The target was the flagellar hook assembly protein FlgD from Clostridia, possibly a single domain of it.

Target sequence: MAVNPIGENSSVQSWASREILKKDDFLRLLITQLRQQDPLDPVDNTEFVAQMTQLTSLEELQDMNENLEKLVEIQEILGKQESFFSAAALLGKGVEAKNPETGEEFAGQVRGFYSREGEITLVLDDSEIPASWVYRVGIAEEGEQVQ

Starting binder sequence: STREEALEAIEEQFERAQEAVANGDEISFDIVLVVPLDDDGELDEDDIELVRDALIAMYRWLQRKRIERVLGLPSDDQ

Here is the predicted structure of the unmutated complex.
Amino acid sequence: MAVNPIGENSSVQSWASREILKKDDFLRLLITQLRQQDPLDPVDNTEFVAQMTQLTSLEELQDMNENLEKLVEIQEILGKQESFFSAAALLGKGVEAKNPETGEEFAGQVRGFYSREGEITLVLDDSEIPASWVYRVGIAEEGEQVQ
Amino acid sequence: STREEALEAIEEQFERAQEAVANGDEISFDIVLVVPLDDDGELDEDDIELVRDALIAMYRWLQRKRIERVLGLPSDDQ
């Protein structure tokens, strides 16, 4: 496997390859400037180099923004995974829940759940409630409600 | 038996998820599960653990495929 360490040689779409592409563009532009240079009056390339450095920095900021968008999306995926695993851990356990808007209370053993658009609904014996309403989890074998 | 029904439901949902990944379709499924009961209408702890483990494995696989798609990694499935 002839790939370099992480960050330098990955696929064409990887973050690591963008420096190579920018260097080629910089060299092409520099060569073009030098070919038009008057041999008697050397061109000061300091301003050109500064402009190319600024362009490269802008492209790096754009790449960083794309990576941040991907990280946010991944964080949402992982958050939904944690909610799903938490609901699965409730299977067979007794829970107590309260509707935060009405104050209505629910209690029962979790017999199942479903996930719809990332939201978890617990299925109790005779009711279905959002998992977010749960405020207490007990051991199902006792069967007593905790208030 | 309700145990076999729960496992069949999980397997069916997993097959649909595998097809969606293979076709490049949206990986968004509603998951519905009811834990099996014994003859007395009580939950069997061994059945609950089996169902829970199957659900976790399926969902972990699904979320991994979603992450791979976000990162632009190739989907090598099945």

All structures were computed rather than measured, and each change in binding reflects how a structure prediction model rated that variant's interface.

## Step 1: E42D/L71F

Binder E42, in a loop, had no steady target contact, while L71, in helix 2, packed against target I74. With E42D/L71F the modelled interface deteriorated, and the starting design remained the reference. D42 also made no steady contact, whereas F71 lay against target K70 and I74 in a shifted pose. The bulkier ring may have displaced the helix, although the two mutations were not separated.

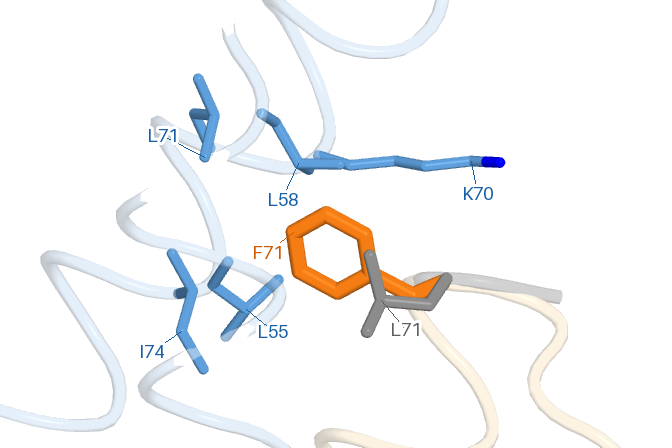
L71F near target K70 and I74, with the old binder laid onto the new pose; the old side chain is gray, the new one orange and target residues blue. Only one of the repeated predictions is pictured each time, with dashes for its possible hydrogen bonds; the text goes by what most predictions agree on, which may be fewer bonds.

## Step 2: L43F/I67P

Loop residue L43 rested on target G92 and Q109, and I67 in helix 2 contacted target I74, I77 and L78. The calculation strongly disfavored L43F/I67P. No reliable pose emerged, so new contacts could not be assigned. Proline lacks the backbone NH that a helix needs and plausibly disrupted helix 2, but F43 may also have contributed.

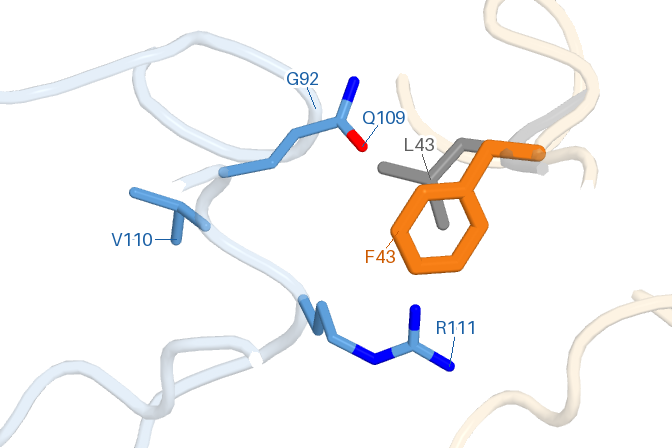
L43F near target G92, Q109 and R111, with the variant laid onto the earlier pose.

## Step 3: Q63V

In helix 2, Q63 packed against target I77 and Q81 and hydrogen-bonded to the I77 backbone. Q63V improved the modelled interface and became the reference. Valine kept both packing contacts without the hydrogen bond. Binder F29 now reached target I77, D30 bonded to the target E117 backbone and R66 formed a salt bridge with target E73, although V35 lost its packing on target L91 and R111. A compact nonpolar side chain probably suited the surface around I77 better than an amide.

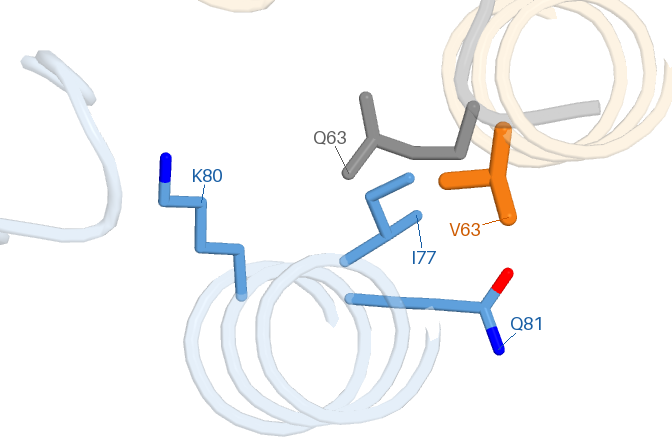
Q63V beside target I77, K80 and Q81.

## Step 4: I31A/L33V

Both positions lay in strand 1. I31 packed on target F84 and shared a backbone hydrogen bond with target S115, while L33 only grazed target F113. I31A/L33V left the modelled interface essentially unchanged and was not retained. A31 made only marginal contacts, V33 formed a backbone bond with target F113, and the salt bridge from binder R66 disappeared. Pairing between backbones depends little on side-chain size, which may explain the tolerance.

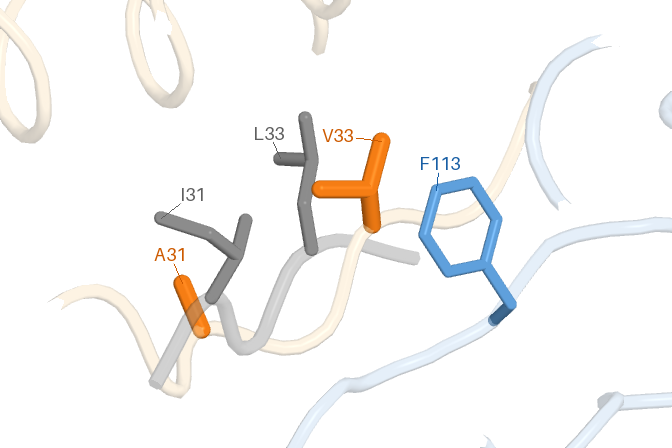
I31A/L33V near target F113, with the old binder laid onto the new pose.

## Step 5: L55E/L71I

Within helix 2, L55 contacted target F84 and F113, and L71 contacted target I74. L55E/L71I was disfavored by the calculation. The pose moved, E55 retained only target F84, and I71 scarcely reached the target. Binder L33 and V35 gained packing, but Y59 lost target F85. A carboxylate beside aromatic rings was probably costly, though the weaker contact at position 71 could also have mattered.

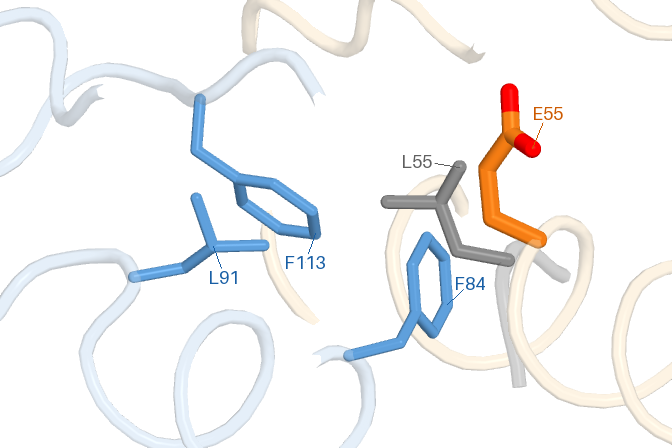
L55E beside target F84, L91 and F113.

## Step 6: V35L/L37E

In the loop after strand 1, V35 brushed target R111 and G112, and L37 packed on target R111. The modelled interface improved with V35L/L37E, and both mutations were carried forward. L35 packed on R111 and formed a backbone-to-backbone bond with it, and the backbone of binder P36 gained a bond to the same arginine. E37 made little contact and no salt bridge. The loop seemed better seated against R111, but neither mutation was tested alone.

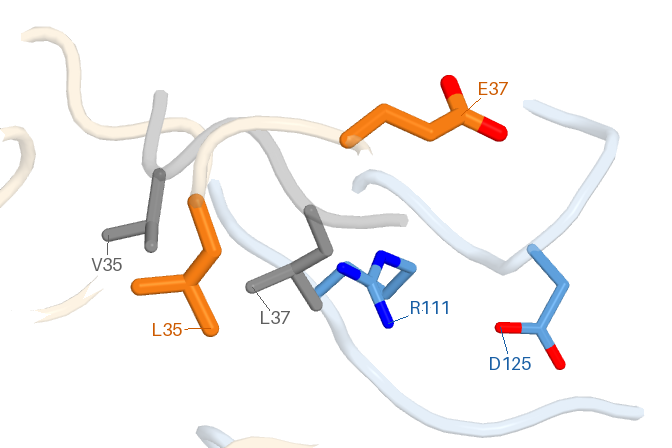
V35L/L37E near target R111 and D125.

## Step 7: Y59L/R60L

Y59 in helix 2 spanned target Q81, F84 and F85, and its neighbor R60 touched target F85. Y59L/R60L caused a large deterioration of the modelled interface. L59 lost Q81, and in a shifted pose L60 met target L27, L30, I31, L34 and F48 as well as F85. Binder I31 lost target F84, and P36 lost its bond to target R111. The new hydrophobic contacts apparently did not compensate for the smaller residue at 59 and the altered pose.

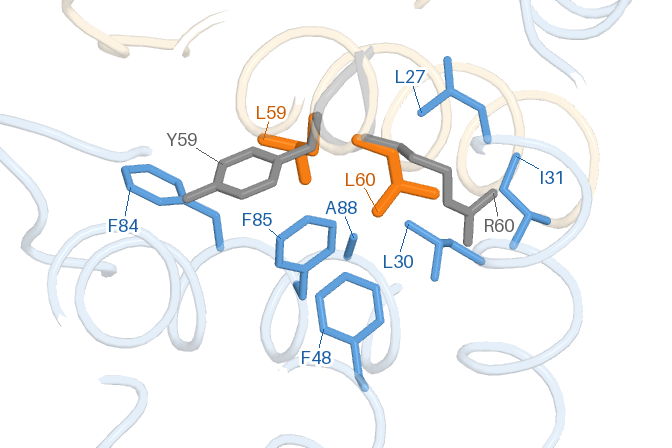
Y59L/R60L near target L27, L30, I31, F48, F84 and F85, with the old binder laid onto the new pose.

## Step 8: R52N/V63A

Along helix 2, R52 packed on target A88, and V63 on target I77 and Q81. R52N/V63A was heavily disfavored by the calculation. N52 still touched A88 and bonded to its backbone, but A63 hardly reached either partner, and binder Y59 lost target F85. Alanine was probably too small to fill the site at 63, although a cost from N52 could not be excluded.

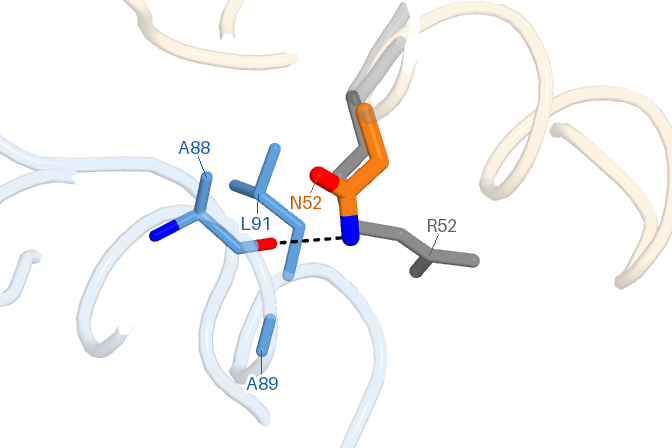
R52N beside target A88, A89 and L91.

## Step 9: L33F/V51I

Strand residue L33 packed on target L91 and bonded to the target F113 backbone, while V51 in helix 2 lay at the fringe of L91. The calculation favored L33F/V51I, which became the reference. Both new residues had the same contacts as their predecessors. Nearby, binder L35 gained target L91 and another bond to R111, and R52 gained target A89, while V34 and I48 each lost a contact. The larger side chains may have adjusted packing around L91, but their own contacts did not explain the gain.

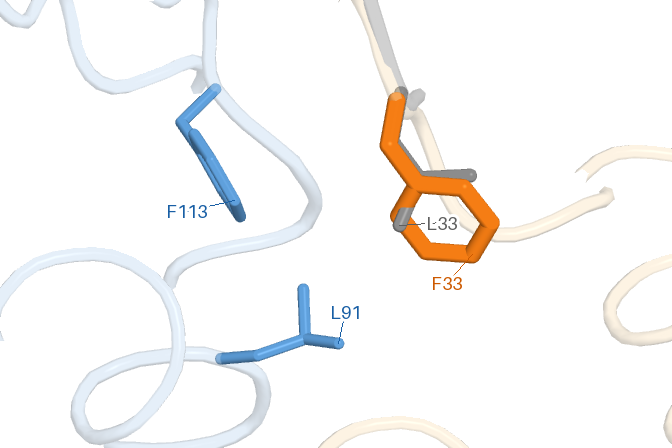
L33F beside target L91 and F113.

## Step 10: I56V

I56 in helix 2 rested against target F85. After I56V the modelled interface was about the same, and the reference was kept. Valine still reached F85, suggesting that the extra carbon of isoleucine added little.

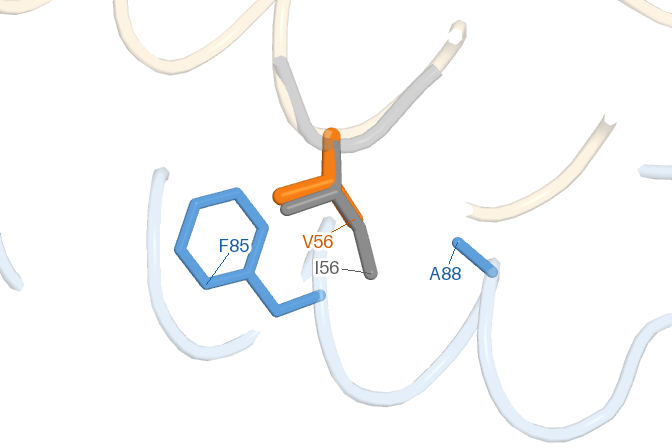
I56V beside target F85 and A88.

## Step 11: Y59E

In the reference, Y59 of helix 2 covered target K80, Q81, F84 and F85. Y59E made the modelled interface deteriorate. Glutamate kept the last three contacts but lost K80, as did binder F29. This single mutation suggested that a broad aromatic ring suited the two target phenylalanines better than a smaller, charged group.

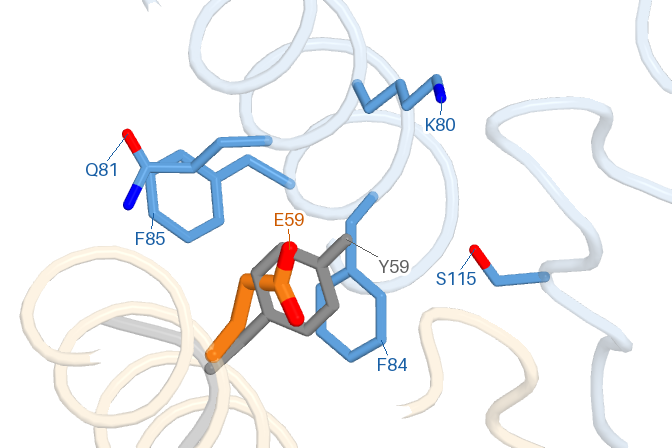
Y59E beside target K80, Q81, F84 and F85.

## Step 12: L55F/L71K

Helix 2 residues L55 and L71 packed on target F84 and F113, and on target I74, respectively. The modelled interface deteriorated sharply with L55F/L71K. Both replacements kept those partners. Binder F29 lost target K80 and Y59 lost target F85, despite gains elsewhere at F29, F33 and I48. Crowding by the ring at 55 or a charge beside I74 could have been responsible; the contacts did not distinguish them.

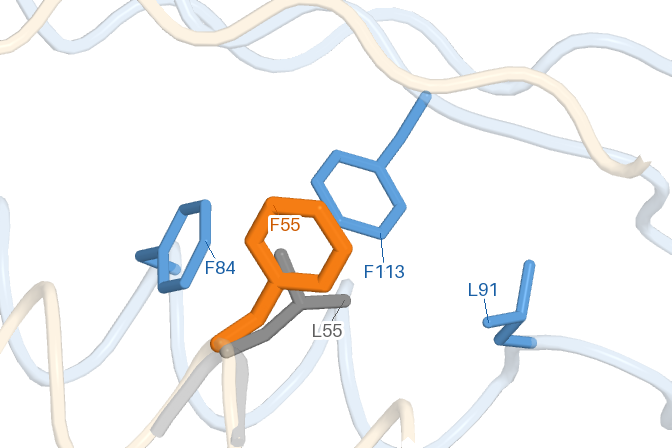
L55F beside target F84, L91 and F113.

## Step 13: L35M/R52Q

Loop residue L35 packed on target L91 and R111, with backbone bonds to the latter. R52 in helix 2 contacted target A88, A89 and L91 and bonded to the L91 backbone. The calculation showed no clear preference for L35M/R52Q, so it was not adopted. M35 preserved the R111 interactions but lost L91, and Q52 touched only A88, bonding to its backbone. Each replacement seemed to retain enough of the original chemistry, nonpolar at 35 and hydrogen-bonding at 52.

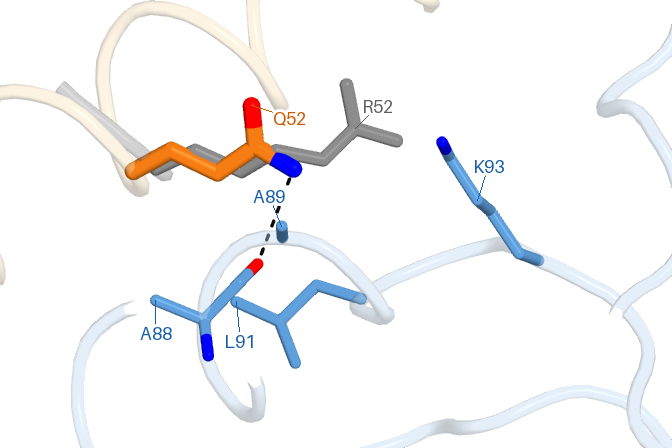
R52Q beside target A88, A89, L91 and K93.

## Step 14: R52Y/Y59L

R52 lay across target A88, A89 and L91, and Y59, two helical turns along, across target K80, Q81, F84 and F85. R52Y/Y59L was strongly disfavored by the calculation. Y52 lost L91 and the bond to its backbone, and L59 lost K80. The result was consistent with a need for the ring at 59, though the losses at 52 may have added to it.

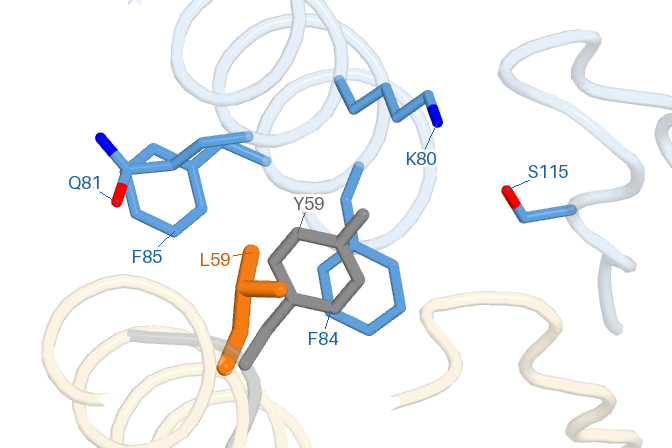
Y59L beside target K80, Q81, F84 and F85.

## Step 15: F33M

F33 in strand 1 packed on target L91 and paired with the target F113 backbone. F33M had no appreciable effect on the modelled interface, and phenylalanine was retained. Methionine kept the backbone bond and packed on F113 instead of L91. The position thus appeared to accept different hydrophobic side chains without requiring a ring.

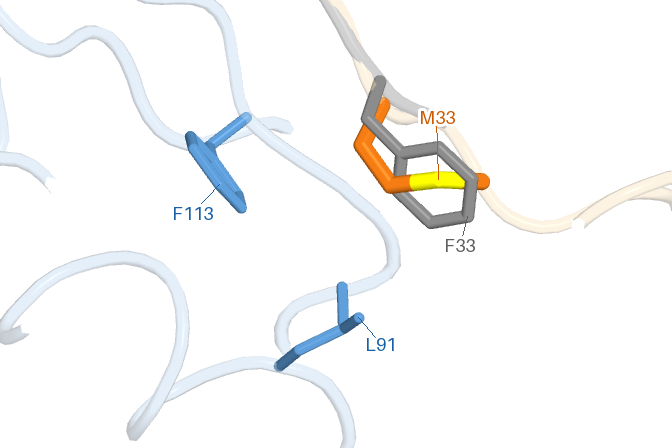
F33M beside target L91 and F113.

## Step 16: V63Q

V63 in helix 2 packed against target I77 and Q81. V63Q, which restored the starting residue, produced a large deterioration in the modelled interface. Glutamine regained its bond to the I77 backbone, but binder F29 lost target I77 and K80, and Y59 lost K80. As in step 3, the longer polar side chain seemed to hinder neighboring packing by more than its hydrogen bond was worth.

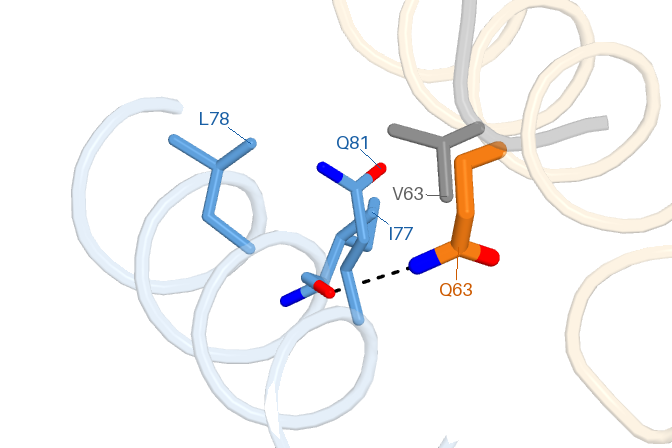
V63Q beside target I77, L78 and Q81.

## Step 17: D30N/Y59Q

D30, in the loop before strand 1, packed on target R116 and bonded to the target E117 backbone. Y59 in helix 2 contacted target K80, Q81, F84 and F85. The calculation disfavored D30N/Y59Q by a wide margin. N30 kept both interactions, whereas Q59 retained only the two phenylalanines. Loss of the ring was again a likely cause, but removing a negative charge near R116 may have contributed.

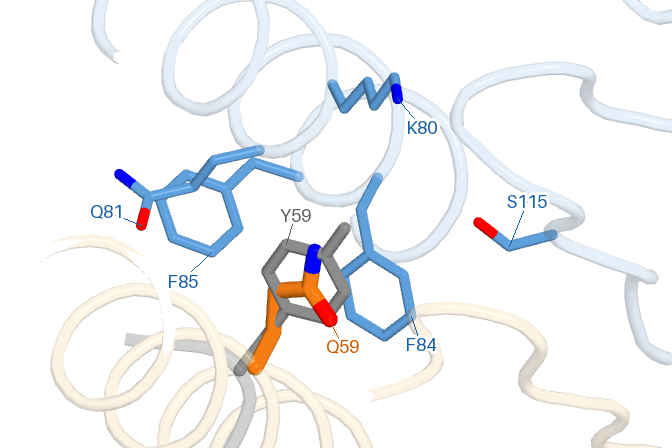
Y59Q beside target K80, Q81, F84 and F85.

## Step 18: L35E

Loop residue L35 packed on target L91 and R111 and held R111 through backbone bonds. With L35E the modelled interface deteriorated. Glutamate formed a salt bridge with R111, but it lost L91 and the backbone bonds and lay close to the like charge of target D125. The pose shifted, rearranging the contacts of binder F29 and D30. The ion pair probably could not offset the repulsion and the poorer seating of the loop.

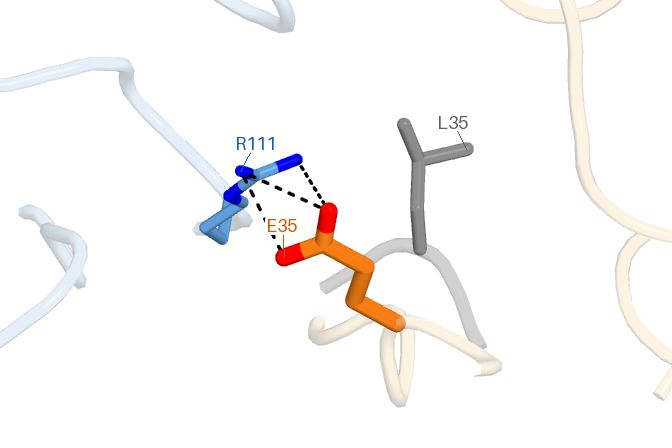
L35E beside target R111, with the old binder laid onto the new pose.

## Step 19: R52L/L55F

On adjacent turns of helix 2, R52 contacted target A88, A89 and L91, and L55 contacted target F84 and F113. The modelled interface deteriorated greatly with R52L/L55F. L52 kept only A88 and made no hydrogen bond, F55 lost F84, and binder F29 and Y59 both lost target K80. Both variants containing F55 fared poorly, suggesting that the ring fitted badly, although it was never tested alone.

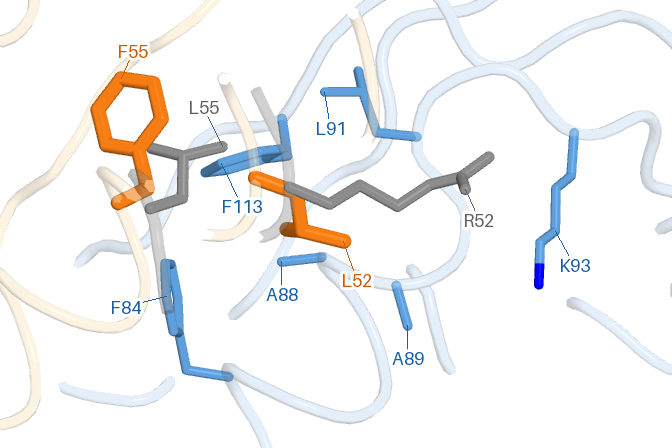
R52L/L55F beside target F84, A88, A89, L91 and F113.

## Final design and target preferences

The best design was the reference from step 9, carrying L33F/V35L/L37E/V51I/Q63V. Its interface was confidently predicted, and the calculation favored it far above the start.

Final binder sequence: STREEALEAIEEQFERAQEAVANGDEISFDIVFVLPEDDDGELDEDDIELIRDALIAMYRWLVRKRIERVLGLPSDDQ

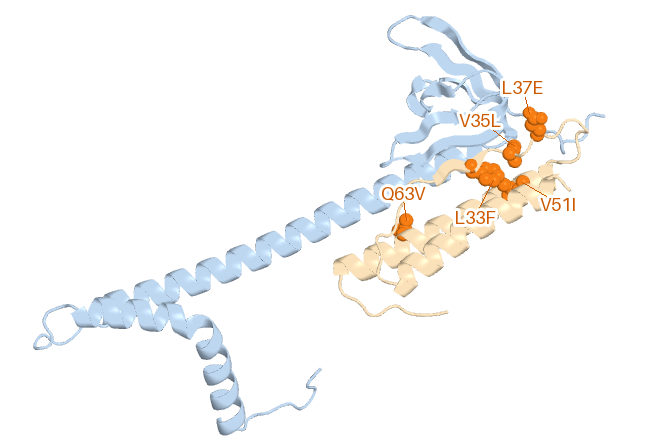
The final complex, with the target in pale blue, the binder in pale orange and side chains that differ from the start as orange spheres.

The predictions favored a binder that laid helix 2 along the target surface from I74 to L91 and paired its backbone with target R111, F113 and S115. On the helix, the clearest preferences were tyrosine at binder position 59, against target F84 and F85, and valine at 63, against target I77 and Q81. Paired mutations also supported leucine at 55 and 71, an unbroken helix at 67, and a long hydrogen-bonding residue such as arginine or glutamine at 52. Along the strand and following loop, the calculation accepted phenylalanine or methionine at 33 and leucine or methionine at 35. Positions 31 and 56 tolerated smaller nonpolar residues.

The predictions argued against glutamate at 35 or 59 and glutamine at 63. Less certainly, they disfavored other non-aromatic residues at 59, alanine at 63, a charge or ring at 55, and proline at 67. An added salt bridge or hydrogen bond was not favored where it came at the expense of nonpolar packing.